The target is a bacterial SUF system NifU family Fe-S cluster assembly protein: MTEEWKALILDHYKNPRAYGELEDFTTTSEQHNRTCGDHVKVYAQQGVLGRFGFIGAGCSLCLASASLMMELVQDKTKAEVSVIAEEFRQMWEGGLAEGETRDAWKALAGLRAYPVRSRCVKLAWQALDEILLSWV

The starting binder is a nanobody, numbered sequentially along its chain: QVKLQQSGGGLVQPGGSLRLSCAASESIDSLSGMGWYRQAPGNQRELVATINNFPGKYYADSVKGRFTISRDNAKNTVYLQMNNLEPGDTAVYYCNLKIDYLFGDDIHYWGQGTQVTVSS

Folding the sequences together gives this model.
Amino acid sequence: MTEEWKALILDHYKNPRAYGELEDFTTTSEQHNRTCGDHVKVYAQQGVLGRFGFIGAGCSLCLASASLMMELVQDKTKAEVSVIAEEFRQMWEGGLAEGETRDAWKALAGLRAYPVRSRCVKLAWQALDEILLSWV
Amino acid sequence: QVKLQQSGGGLVQPGGSLRLSCAASESIDSLSGMGWYRQAPGNQRELVATINNFPGKYYADSVKGRFTISRDNAKNTVYLQMNNLEPGDTAVYYCNLKIDYLFGDDIHYWGQGTQVTVSS
Repeated sequence: MTEEWKALILDHYKNPRAYGELEDFTTTSEQHNRTCGDHVKVYAQQGVLGRFGFIGAGCSLCLASASLMMELVQDKTKAEVSVIAEEFRQMWEGGLAEGETRDAWKALAGLRAYPVRSRCVKLAWQALDEILLSWV
Repeated sequence: QVKLQQSGGGLVQPGGSLRLSCAASESIDSLSGMGWYRQAPGNQRELVATINNFPGKYYADSVKGRFTISRDNAKNTVYLQMNNLEPGDTAVYYCNLKIDYLFGDDIHYWGQGTQVTVSS
């Protein structure tokens, strides 16, 4: 993992994007990792373009992953968000080649070396999957 | 090895207030988080509140608006102000320190536990 990607993760932990409850949300998803005490609650306004926010407690990687997700999915259609969620899953499971064009994937891919941390990284994305199921 | 010393707690009537304190034996870096969990008899330990350097604070829905977590970095101490206490808040409260090794696995330290009892 290069210093550039470590710095990106740290920035998202310290300066999380779209942190906070979304005032006019249509749905929420709350996910827990009881093993390490991580909690994430994602808020969504499910319109033609999605608007998102999140709150959480947990490790730096849980919060950074959620923040990266917010940056990617904000103001996107349901179809675009679905593609992003699928890209994350493929990246994490090793289906995408190293050196993908999104900086988020380049940064998160290195964390696959820490298998205990995988639950922390995935938590927000599990919340997103639940939101997508209810998005008409 | 980090030690967490808790203080506060006790017996209080419904609607009352208590303040819990938890002092860490060592300086706590910017990546580490502190929080409060509670466990009532027969239940699993549940998260109550946490505080990080950024973005700050998280509260369980059951305590939101009634409890406030705060941190004094100079004293390596975290506080839980508990207002409008209800019988359902009765539990042993545990302070937690999570050492976040950004590119490694986390380590958790726990305080000894403090009984809070809300009873008329």

The nanobody's CDR2 lies against target strand residues His39 and Ile55 to Ala57, and reaches Lys14 on a helix. Its CDR3 runs past target Gly58, Cys59, Ser60 and Arg117 to a hydrophobic patch around Leu111 and Tyr114. All structures and effects on binding described here are computed, not measured.

The first mutant is K98R+D105G, in CDR3. Lys98 forms a salt bridge with target Asp38 and contacts Gly58 and Cys59, while Asp105 rests on target Val116. The modelled interface improves, making this the current lead. Arg98 keeps only the packing and backbone hydrogen bond at target Gly58, Gly105 makes little contact, and binder Phe103 gains target Leu61. With several polar contacts lost, the gain has no obvious explanation.

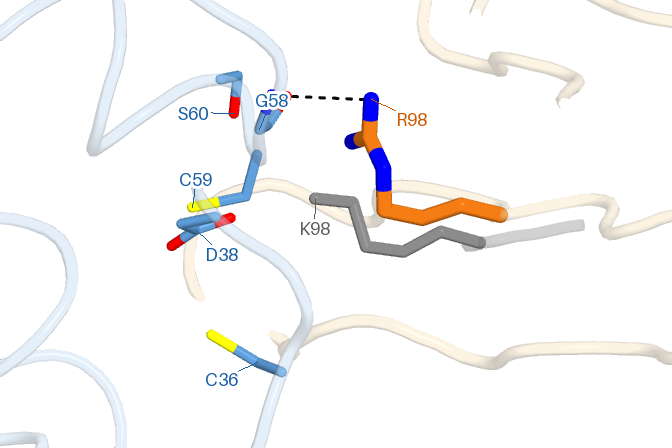
K98R is shown with the old side chain in gray, the new in orange, and target residues, including Asp38 and Gly58, in blue. These views use one predicted model apiece and draw its polar contacts as dashes; only those that persist from model to model count as bonds in the text.

In S30G+D100N, CDR1 Ser30 only grazes target Tyr13, whereas Asp100 hydrogen-bonds to the backbone and side chain of target Ser60 and pairs with Arg117. The mutations are expected to reduce affinity and are dropped. Asn100 merely lies against target Cys59, suggesting that a neutral amide cannot replace the carboxylate.

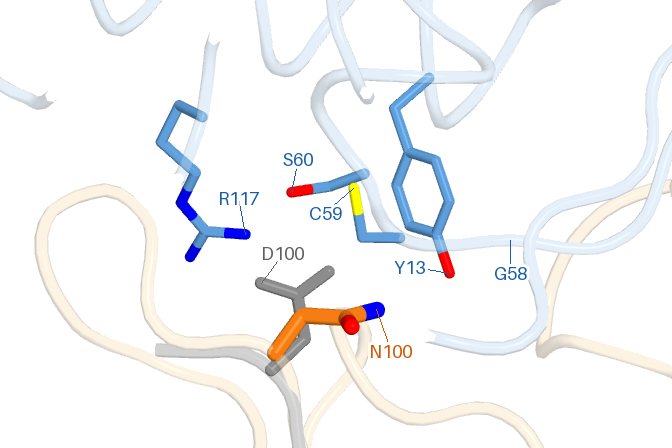
D100N is shown with target Cys59, Ser60 and Arg117.

S30V+R98Y changes the same serine and the arginine bonded to target Gly58. The modelled interface deteriorates, so the current lead stands. Val30 has no stable partner, and Tyr98 covers target Gly58 and Cys59 without the hydrogen bond. Losing that bond, or the positive charge near target Asp38, may be responsible.

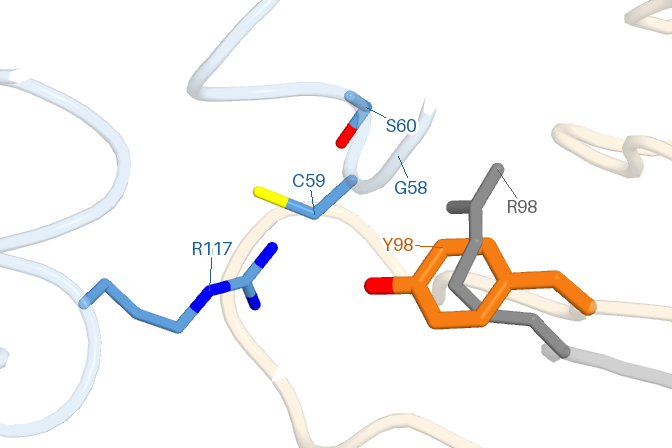
R98Y appears beside target Gly58 and Cys59.

D100L+H108S replaces the aspartate bound to target Ser60 and Arg117, along with a CDR3 histidine that brushes target Cys36. Predicted affinity falls sharply, and the mutant is discarded. No reliable binding pose emerges, so new contacts cannot be assigned, but leucine's side chain cannot accept the hydrogen bonds that aspartate does.

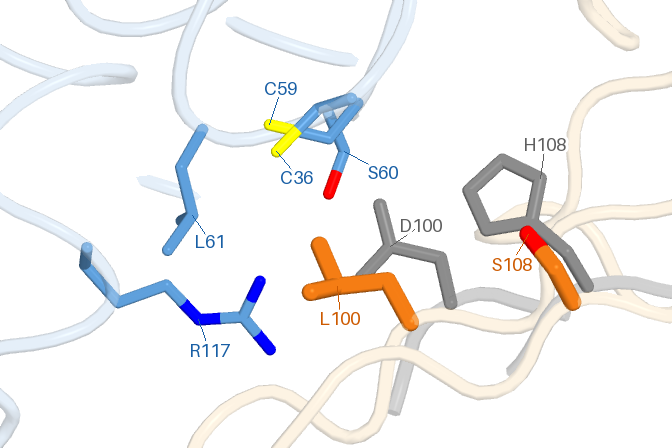
D100L+H108S is shown with target Cys36, Ser60 and Arg117.

D100W+D106L exchanges two CDR3 aspartates, both paired with target Arg117, for hydrophobic residues. This is expected to reduce affinity greatly, and neither is kept. The binder cannot be placed with confidence, plausibly because the loop has lost both polar anchoring and charge complementarity.

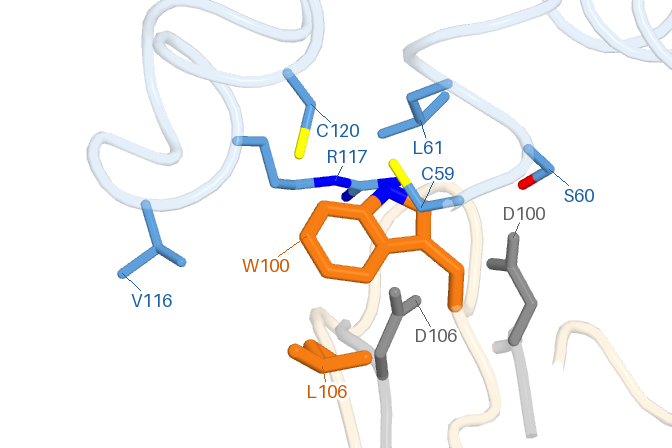
D100W+D106L appears with target Ser60, Val116 and Arg117.

In F54Y+L102R, CDR2 Phe54 starts against target Tyr13 and Lys14, and CDR3 Leu102 against target Leu10. The modelled interface deteriorates, leaving the current lead in place. Tyr54 retains its packing and adds a backbone hydrogen bond to target Tyr13. Arg102 preserves a backbone bond to target Arg117 but leaves Leu10, so lost hydrophobic contact is a possible cause.

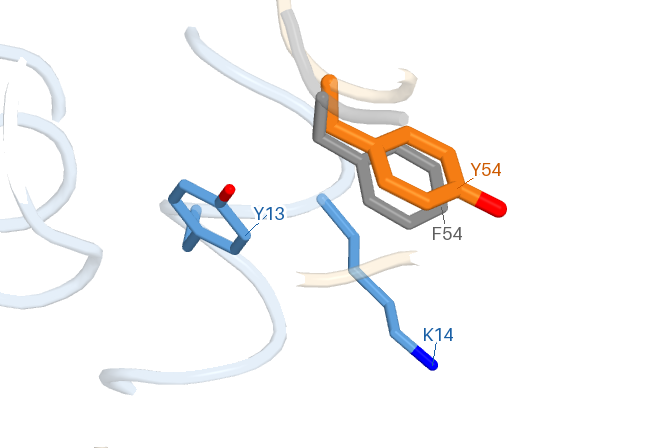
F54Y is shown beside target Tyr13 and Lys14.

Y58F+F103L alters two aromatic residues. CDR2 Tyr58 lies across the target strands and hydrogen-bonds to Glu30 there; Phe103 contacts target Lys6, Ile9, Leu61, Leu111 and Tyr114. Predicted affinity is about the same, and the pair is not adopted. Phe58 keeps the packing without the hydrogen bond, while Leu103 meets target Met1, Trp5 and Tyr114. The patch seems to accept different hydrophobic shapes.

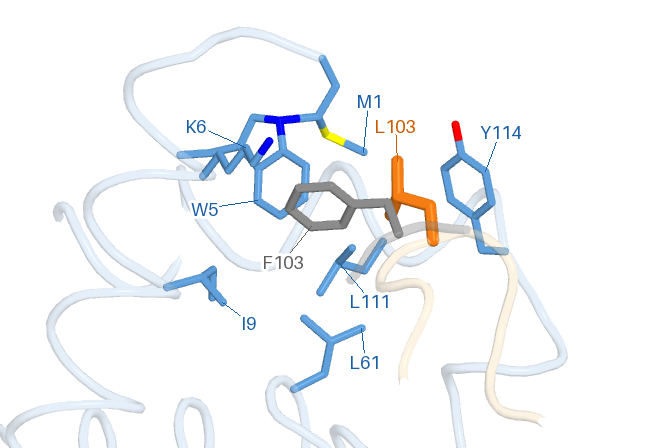
F103L appears among target Met1, Trp5, Leu111 and Tyr114.

L31Q+L102I replaces the leucines resting on target Tyr13 and Leu10, respectively. The modelled interface is essentially as good as before, and the current lead stays. Gln31, in CDR1, only skims target Lys14, but Ile102 holds target Leu10 and adds Ser60, as suits a conservative substitution. Binder Asp100 loses its salt bridge, hinting that this contact is dispensable.

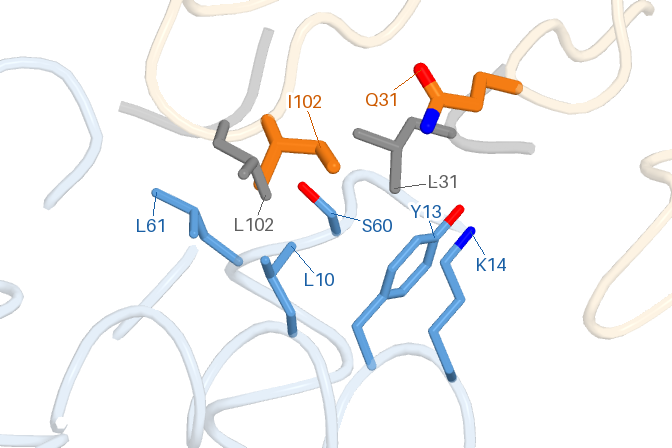
L31Q+L102I is shown with target Leu10, Tyr13, Lys14 and Ser60.

D100N+L102Y changes the binder's partners for target Ser60 and Leu10, both of which also bond to target Arg117. A large loss of affinity is predicted, and the mutant is set aside. No dependable pose is found. The earlier Asn100 mutant suffers less, so the bulky tyrosine may add a penalty of its own.

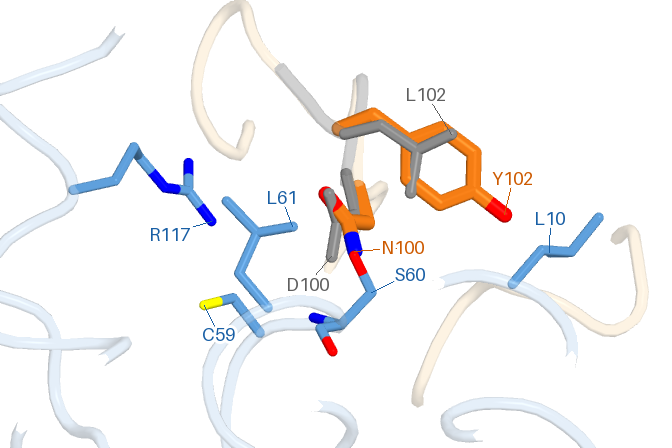
D100N+L102Y appears with target Leu10, Ser60 and Arg117.

Y58F+G105H removes the hydroxyl bonded to target Glu30 and replaces a glycine that scarcely reaches target Arg117. Expected affinity hardly moves, so the current lead is retained. Phe58 again keeps its packing, His105 meets target Val116, and binder Arg98 gains a salt bridge to target Asp38. Both Phe58 mutants suggest that the ring matters more than its hydroxyl.

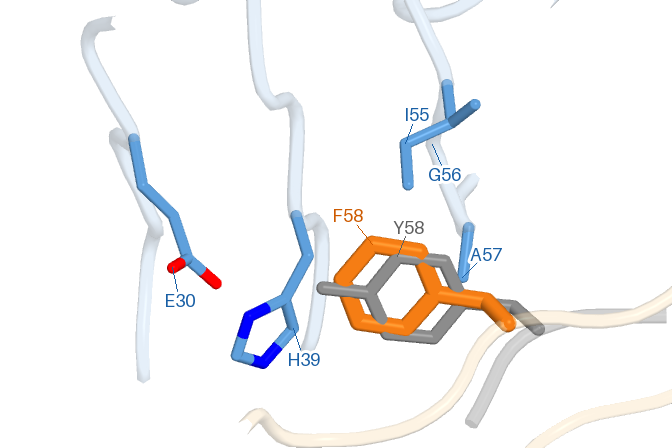
Y58F is shown with target Glu30, His39 and Ile55 to Ala57.

In P55G+F103M, the CDR2 proline initially contacts target Tyr19 and Leu63, and the phenylalanine occupies the hydrophobic patch. The pair is expected to enhance affinity and is carried forward. Gly55 has no lasting contact, while Met103 holds target Leu111 and Tyr114. Binder Leu31 gains target Leu10 and a backbone bond to Tyr13, and binder Phe54 shifts from target Tyr13 to Pro16, although binder Asp100 loses its salt bridge. Added flexibility may let the loops settle, but neither mutation can be credited alone.

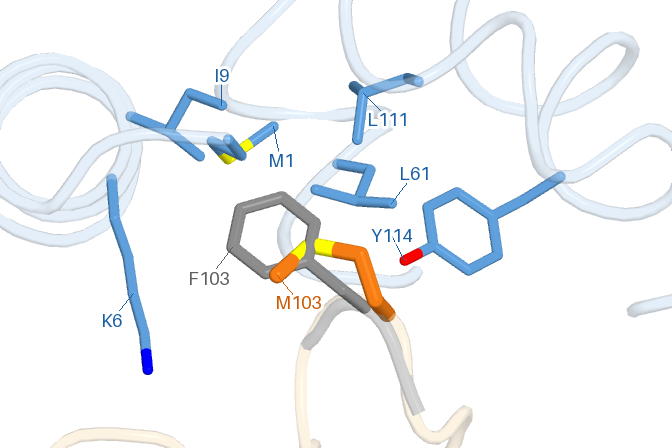
F103M appears among target Lys6, Leu61, Leu111 and Tyr114.

G104D+I107E puts acidic side chains at two CDR3 positions with no persistent target contact. The modelled interface improves, and the mutant becomes the current lead. Neither new residue engages the target, but binder Asp100 regains its salt bridge to target Arg117, while binder Leu31 leaves target Leu10. The benefit is presumably indirect, through loop shape or extra negative charge near the arginine.

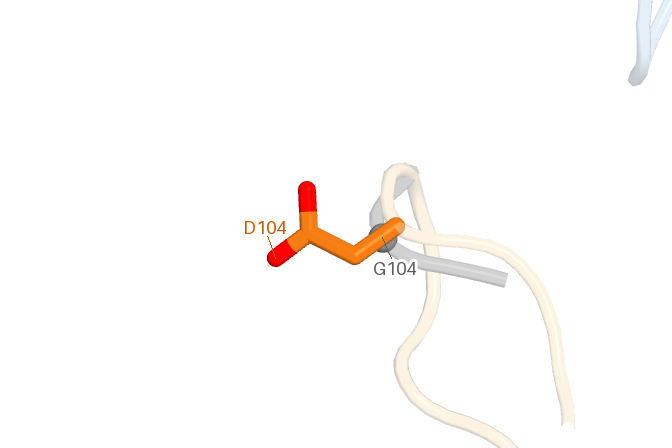
G104D is shown with no target residue close enough to draw.

D100Y+L102R replaces the aspartate contacting target Cys59, Ser60 and Arg117, and a leucine now bonded only through its backbone to that arginine. The modelled interface deteriorates severely, and both mutations are dropped. Tyr100 hardly reaches target Ser60, while Arg102 keeps the backbone bond. Lost hydrogen bonds and a positive charge near target Arg117 may both contribute.

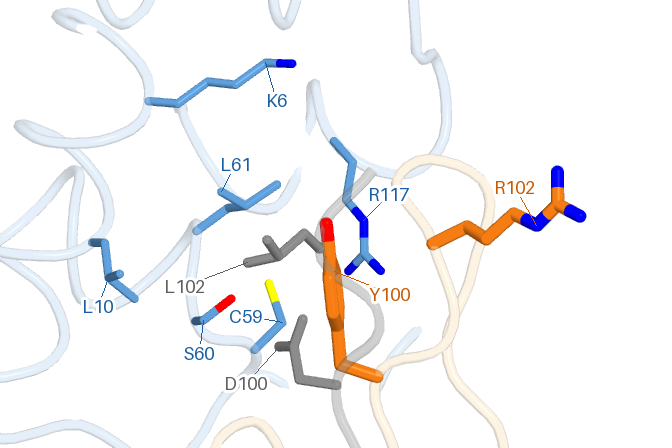
D100Y+L102R appears with target Leu10, Ser60 and Arg117.

N53S+D100Y changes that same aspartate and a CDR2 asparagine with no steady partner. It is expected to reduce affinity, so the current lead remains. Ser53 grazes target Tyr13; Tyr100 lies against target Tyr13, Gly58 and Cys59 and bonds to the Gly58 backbone. These contacts apparently cannot make up for those of the aspartate.

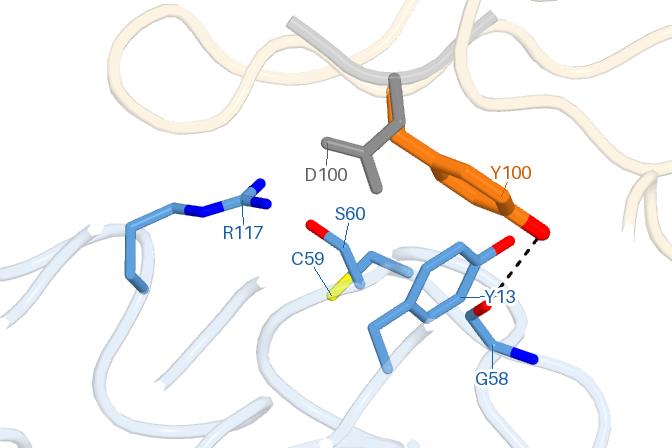
D100Y is shown with target Tyr13, Gly58, Cys59 and Ser60.

T50Y+N53S again replaces the unengaged asparagine, now with a CDR2 threonine that sits on target Ala57. Predicted affinity rises, and this mutant becomes the current lead. Tyr50 stays on target Ala57, Ser53 hydrogen-bonds to target Tyr13, and binder framework Gln44 bonds to target Arg34. Broader packing and the new hydrogen bonds may both help, though their shares cannot be separated.

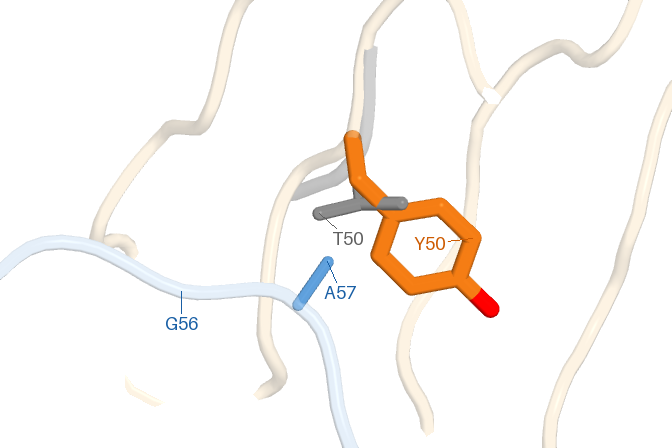
T50Y appears beside target Gly56 and Ala57.

The best design carries T50Y+N53S+P55G+K98R+F103M+G104D+D105G+I107E. Its interface is confidently modelled, and the mutations together are expected to enhance affinity greatly over the start. Its sequence is: QVKLQQSGGGLVQPGGSLRLSCAASESIDSLSGMGWYRQAPGNQRELVAYINSFGGKYYADSVKGRFTISRDNAKNTVYLQMNNLEPGDTAVYYCNLRIDYLMDGDEHYWGQGTQVTVSS

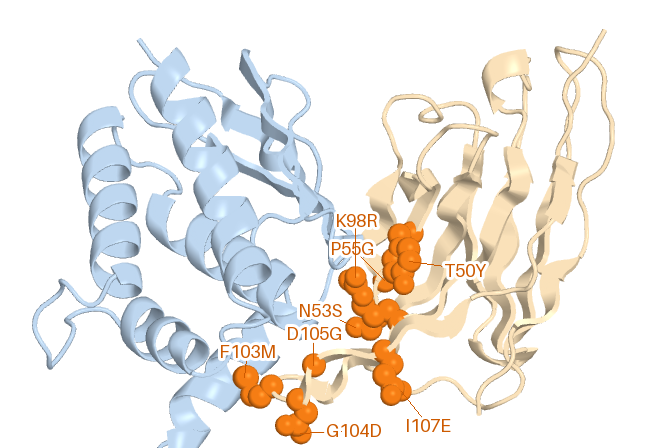
The final complex shows the target in pale blue and the binder in pale orange, with side chains that differ from the start as orange spheres.

Above all, the predictions favor aspartate at binder position 100. Every mutant replacing it fares worse, although each carries a second mutation. Its hydrogen bonds to target Ser60 seem more important than its salt bridge, which is absent from the final model. Elsewhere in CDR3, they favor arginine at 98 beside target Asp38 and Gly58, leucine or isoleucine at 102 near target Leu10, and a hydrophobic residue such as methionine at 103 against target Leu111 and Tyr114. Acidic residues at 104 and 107 are favored as a pair.

In CDR2, the preferred design places aromatic rings at 50 and 58 on the target strands, another at 54 against target Tyr13 and Lys14, and small residues at 53 and 55. The predictions argue against neutral or bulky replacements for binder Asp100 and, more tentatively, against tyrosine at 98 and arginine or tyrosine at 102.